Researcher: The target is a DUF1292 domain-containing protein from Paenibacillus: METEEEQKQQAIPAEDEEGNFKLLFADKILDVKSEVEDDPDSAAIFYYEDGKTYQYIHSEKAMAQFNEWMESGEDE

The starting design is a 90-residue minibinder: SRFMLAGVYLNAASKNVKIYLREGGPKSVGREIASKVRNLTKLLRKISKDEVRMFKKMYPKTLRDVISFLLKSDDEDLRYNGRQLLKALN

How does it sit?

Modeller: All structures and binding effects here are computed predictions, not measurements. On binder helix 1, M4, L5, V8 and Y9 cover a hydrophobic patch formed by target I12, I29, V32, A44 and F46. Helix 2 follows the target's acidic loop, D38 to D41.

Researcher: What does K42V do in binder helix 2?

Modeller: It leaves the score about level, so the parent sequence stays. Valine loses lysine's hydrogen bond to the target's D38 backbone but still rests on target P40, suggesting that bond is dispensable.

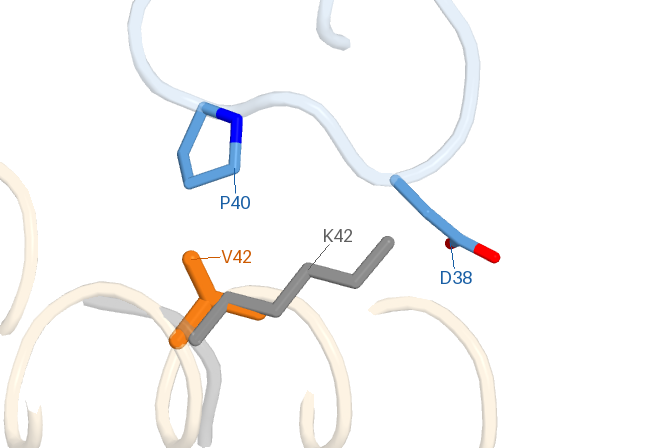
K42V beside target D38 and P40, with the old side chain gray, the new one orange and target residues blue. Dashes in these pictures mark polar contacts in a single prediction; the text follows the consensus of the predictions, so the two can differ.

Researcher: And L5W, in helix 1?

Modeller: It is far inferior by the score. Leucine fits against target A44 and F46, whereas the tryptophan candidate cannot be placed reliably, perhaps because the ring is too bulky.

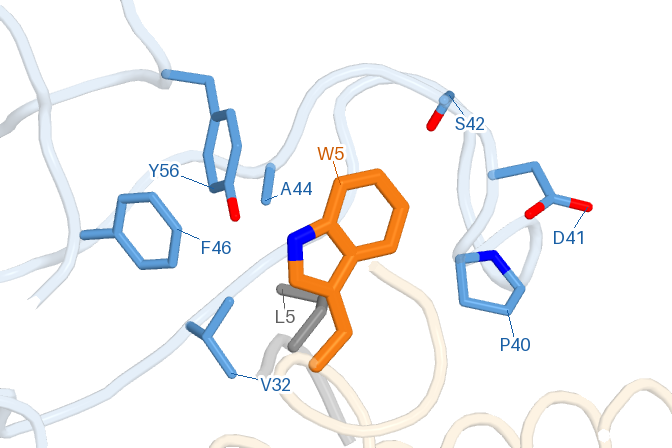
L5W with target A44, F46 and their neighbors.

Researcher: What about N11I, on the same helix?

Modeller: It is predicted to strengthen binding and joins the parent sequence. Asparagine only grazes target A26, while isoleucine settles against it, plausibly a better nonpolar match. Binder Y59 gains a hydrogen bond to target Q10, though binder K36 loses one to the target's V32 backbone.

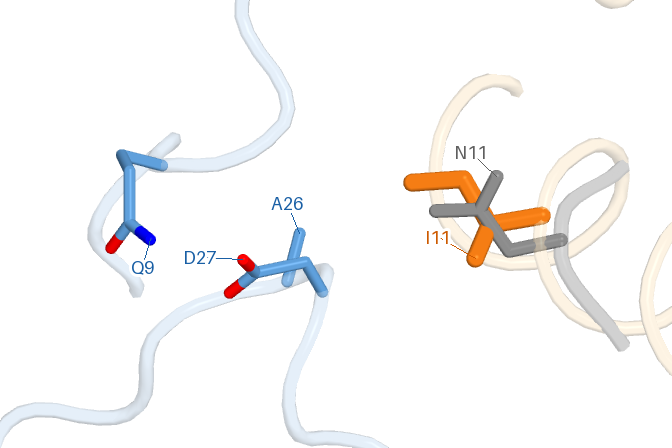
N11I near target Q9, A26 and D27.

Researcher: How does N39F fare in helix 2?

Modeller: The calculation strongly disfavors it. Asparagine nestles against target D38 and P40; with phenylalanine, no dependable arrangement emerges. Room beside that loop may be limited.

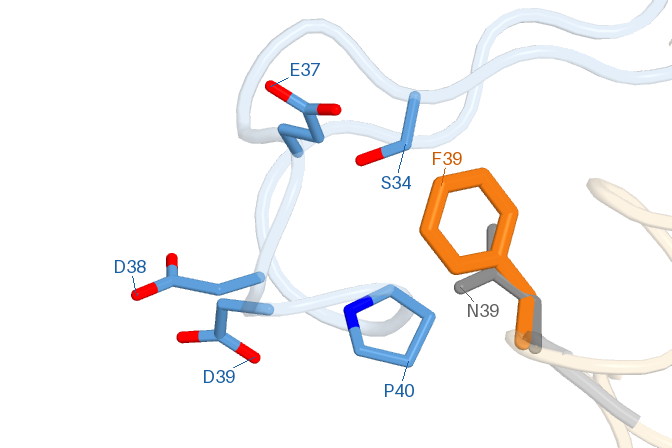
N39F with target S34 and E37 through P40.

Researcher: And L5F, in helix 1?

Modeller: This candidate badly underperforms in silico. Leucine's fit against target A44 and F46 gives way to an uncertain placement. Both aromatic replacements fail, suggesting a site sized for leucine.

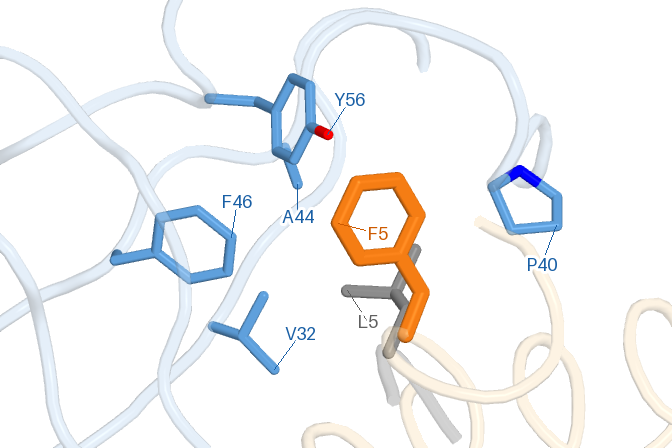
L5F among target V32, P40, A44, F46 and Y56.

Researcher: What happens with Y9N, a turn further along?

Modeller: It is expected to hurt greatly. Tyrosine covers target V32 and hydrogen-bonds to the target's S34 backbone. Asparagine is probably too short to do both, and the binder finds no convincing position.

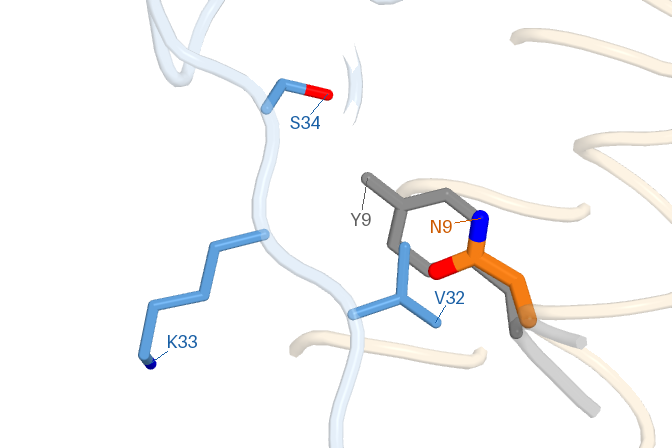
Y9N beside target V32, K33 and S34.

Researcher: And K46R, in helix 2?

Modeller: The calculation is indifferent, so lysine stays. Arginine keeps the salt bridge to target D41, leans against that residue and also pairs with target D39, yet the extra contacts bring no evident benefit.

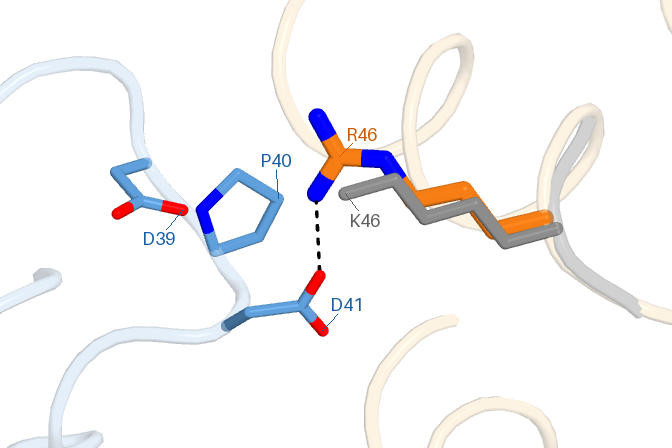
K46R near target D39, P40 and D41.

Researcher: What does R38Y do on that helix?

Modeller: It is predicted to weaken binding. Tyrosine touches target D38 but gives up arginine's salt bridge to it, so charge appears to matter here.

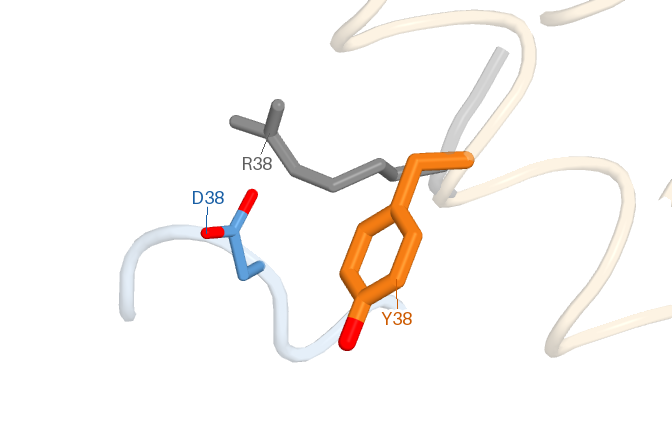
R38Y beside target D38.

Researcher: And N39D, next door?

Modeller: By the score it is far inferior. Asparagine's contacts with target D38 and P40 give way to an unreliable model of the complex. Aspartate is similar in size, so repulsion from the acidic loop is likelier than the crowding suspected for phenylalanine.

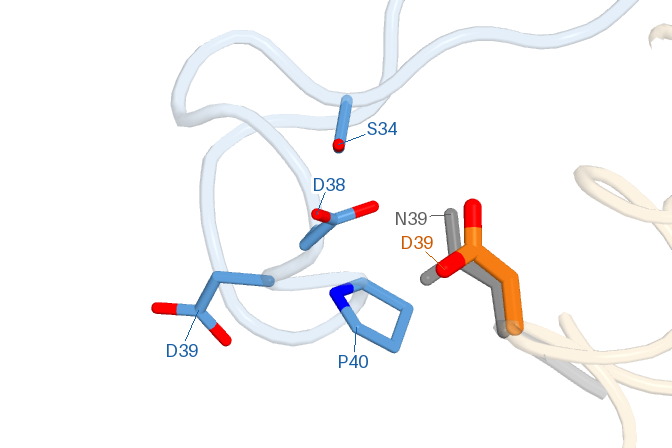
N39D with target S34, D38, D39 and P40.

Researcher: How about V8F, in helix 1?

Modeller: It roughly ties in silico, and valine stays. Phenylalanine adds target I12 and A26 to valine's partners, I29, V32 and F46. However, the binder shifts: its I11 leaves target A26, and its K15 loses a hydrogen bond to the target's D27 backbone. Gains and losses may cancel.

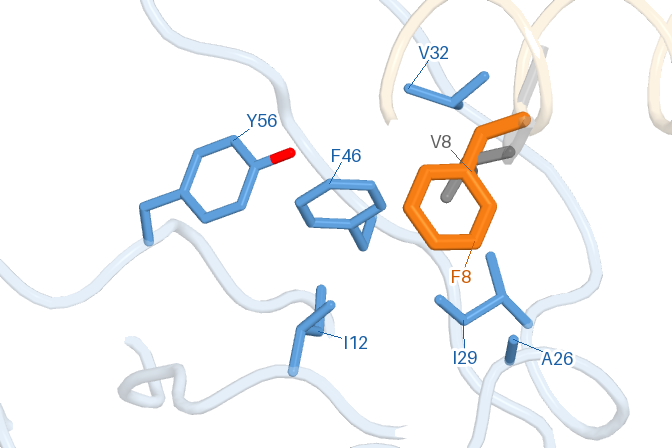
V8F among target I12, A26, I29, V32, F46 and Y56.

Researcher: And K42H, in helix 2?

Modeller: The calculation disfavors it. Like lysine, histidine bonds to the target's D38 backbone and lies against target P40, so the contacts don't explain the drop.

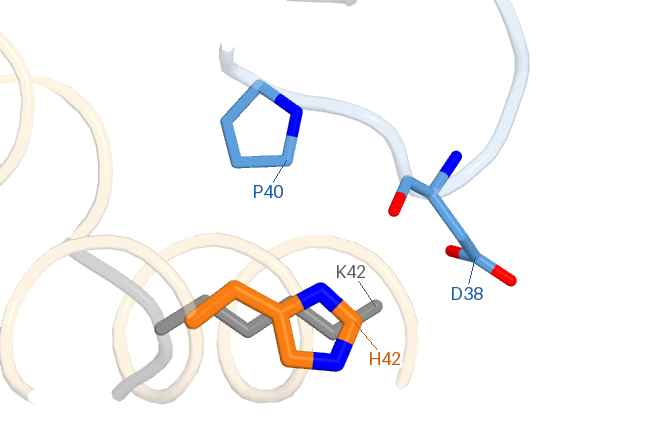
K42H beside target D38 and P40.

Researcher: What about N16F, in helix 1?

Modeller: It outperforms the parent sequence in silico and is carried forward with N11I. Asparagine has no lasting target contact, whereas phenylalanine lies against target D31. That residue is acidic, but the ring may cover its carbon atoms and extend the interface.

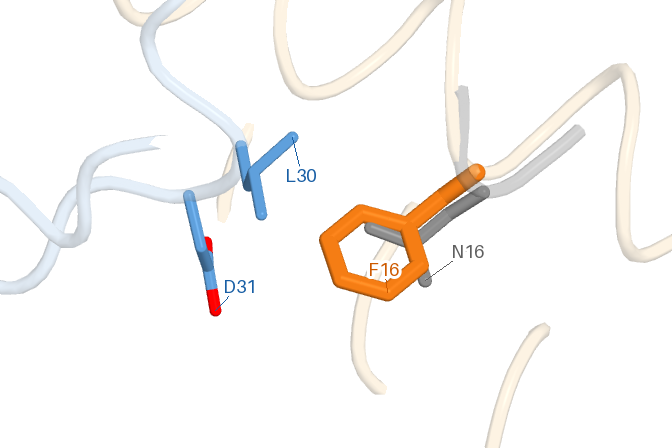
N16F near target L30 and D31.

Researcher: And M58Q, in helix 3?

Modeller: Predicted binding is essentially unchanged, and methionine stays. It only brushes target E6 and Q10, and glutamine is similarly loose against those and target Q7.

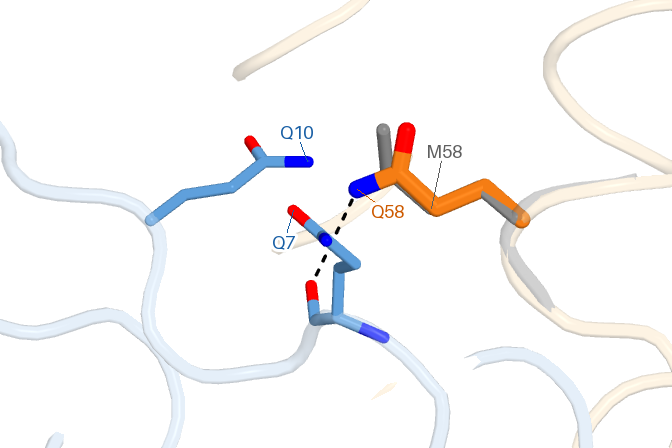
M58Q near target Q7 and Q10.

Researcher: What does K61H do in helix 4?

Modeller: It is expected to help and enters the parent sequence. Lysine touches target E6 and bonds to it through the binder backbone. Histidine keeps both contacts, reaches target E2 and adds side-chain hydrogen bonds to both glutamates. Binder Y59 also settles against target E6. Together these may secure the target's N-terminal helix.

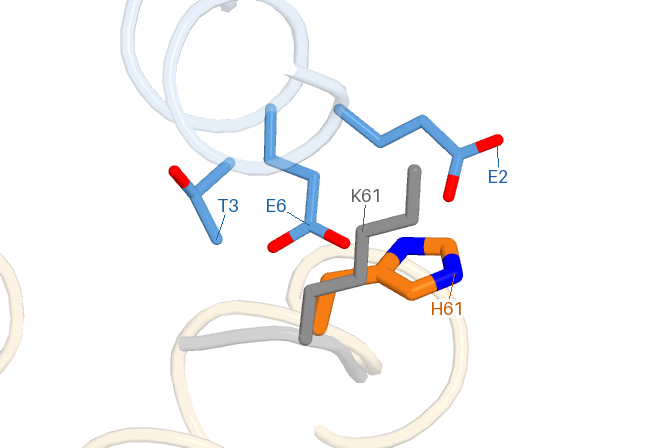
K61H with target E2, T3 and E6.

Researcher: And Y59D, in the preceding loop?

Modeller: It is predicted to weaken binding sharply. Tyrosine rests on target E6 and hydrogen-bonds to target Q10; with aspartate, the docking becomes uncertain. Losing the ring and bringing negative charge near a glutamate could both contribute.

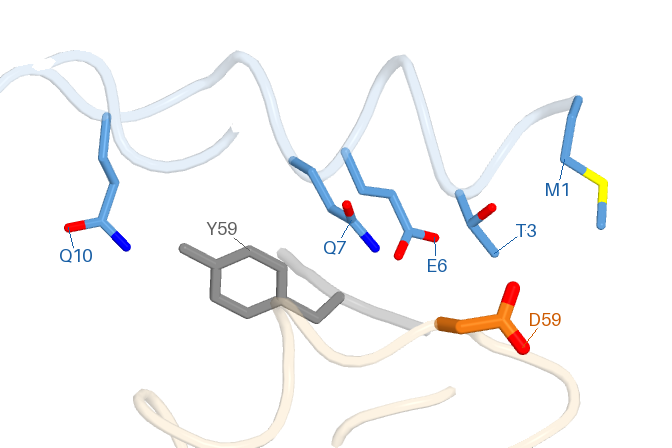
Y59D overlaid on the parent sequence's pose, near target E6, Q7 and Q10.

Researcher: How does M58Q fare with H61 present?

Modeller: Here it underperforms in silico. Either side chain only skims the target, but binder Y59 loses its contact with target E6, and binder H61 loses a hydrogen bond there. A previously neutral mutation seems to disturb contacts that arrive with K61H.

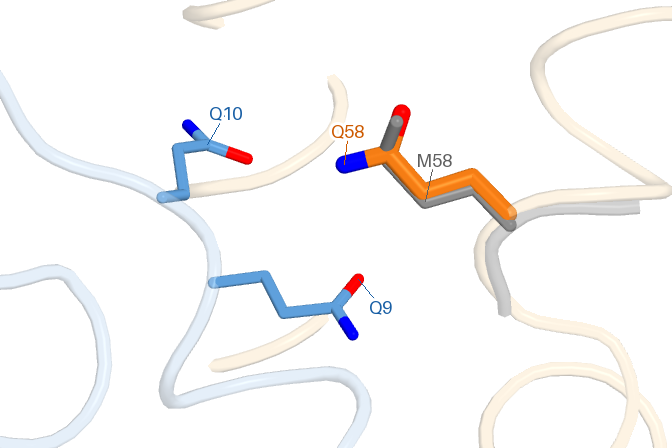
M58Q near target Q9 and Q10.

Researcher: What about F16N, in helix 1?

Modeller: This reversal is strongly disfavored by the calculation. The contact with target D31 disappears, supporting the idea that the ring supplies useful packing.

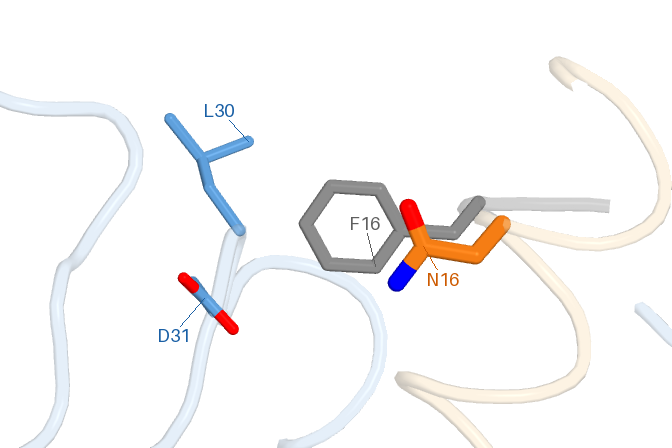
F16N near target L30 and D31.

Researcher: And L43T, in helix 2?

Modeller: It is inferior by the score. Leucine presses on target P40, which threonine hardly reaches. Binder L5 also moves from target A44 and F46 to P40, and binder Y9 loses its bond to the target's S34 backbone. Leucine may therefore help seat helix 1.

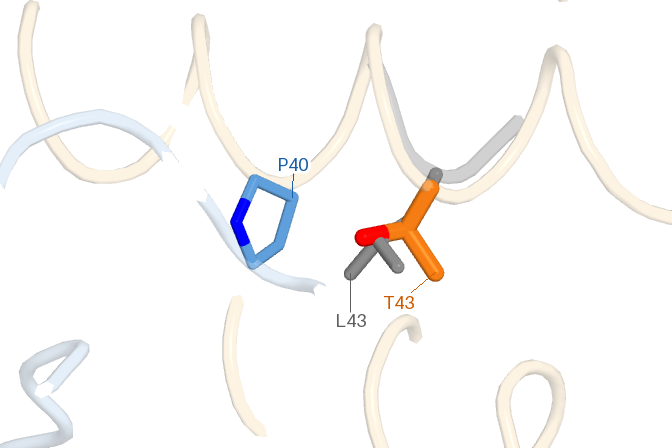
L43T beside target P40.

Researcher: What about L43A?

Modeller: It is expected to hurt severely. Alanine also scarcely reaches target P40, while binder L5 loses target A44 and binder Y9 loses the same hydrogen bond. The larger penalty fits the removal of still more side chain.

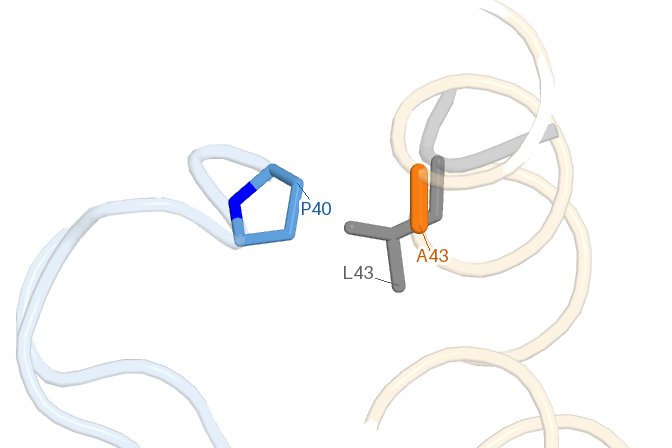
L43A beside target P40.

Researcher: Which candidate is best overall?

Modeller: N11I+N16F+K61H, which is far superior to the start by the score and has a confidently predicted interface. Its sequence is: SRFMLAGVYLIAASKFVKIYLREGGPKSVGREIASKVRNLTKLLRKISKDEVRMFKKMYPHTLRDVISFLLKSDDEDLRYNGRQLLKALN

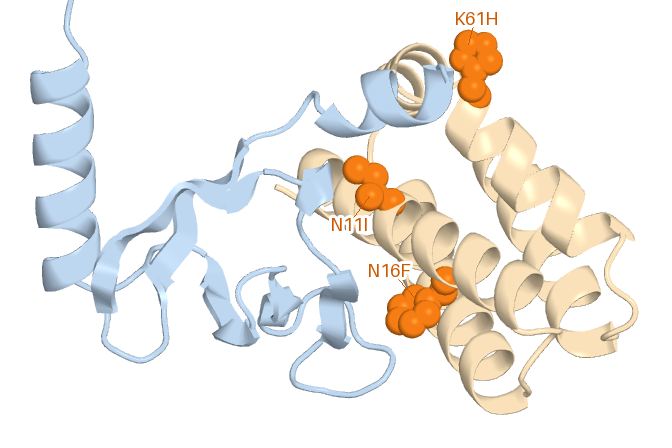
The final complex, with the target pale blue, the binder pale orange and side chains that differ from the start as orange spheres.

Researcher: What does this target want from a binder?

Modeller: The predictions favor a fitted hydrophobic face on helix 1: leucine at 5, valine or phenylalanine at 8, and tyrosine at 9, extended by I11 against target A26 and F16 against target D31. Along the target's acidic loop, they favor positive charge at binder position 38, a compact neutral asparagine at 39, and leucine at 43 reaching target P40. Binder Y59 and H61 supply rings and hydrogen bonds for the target's N-terminal helix.

They disfavor aromatics at binder positions 5 and 39, aspartate at 39 and 59, shorter side chains at 9, 16 and 43, histidine at 42, and glutamine at 58 once H61 is present. Extra contacts alone, as with K46R or V8F, need not improve predicted binding.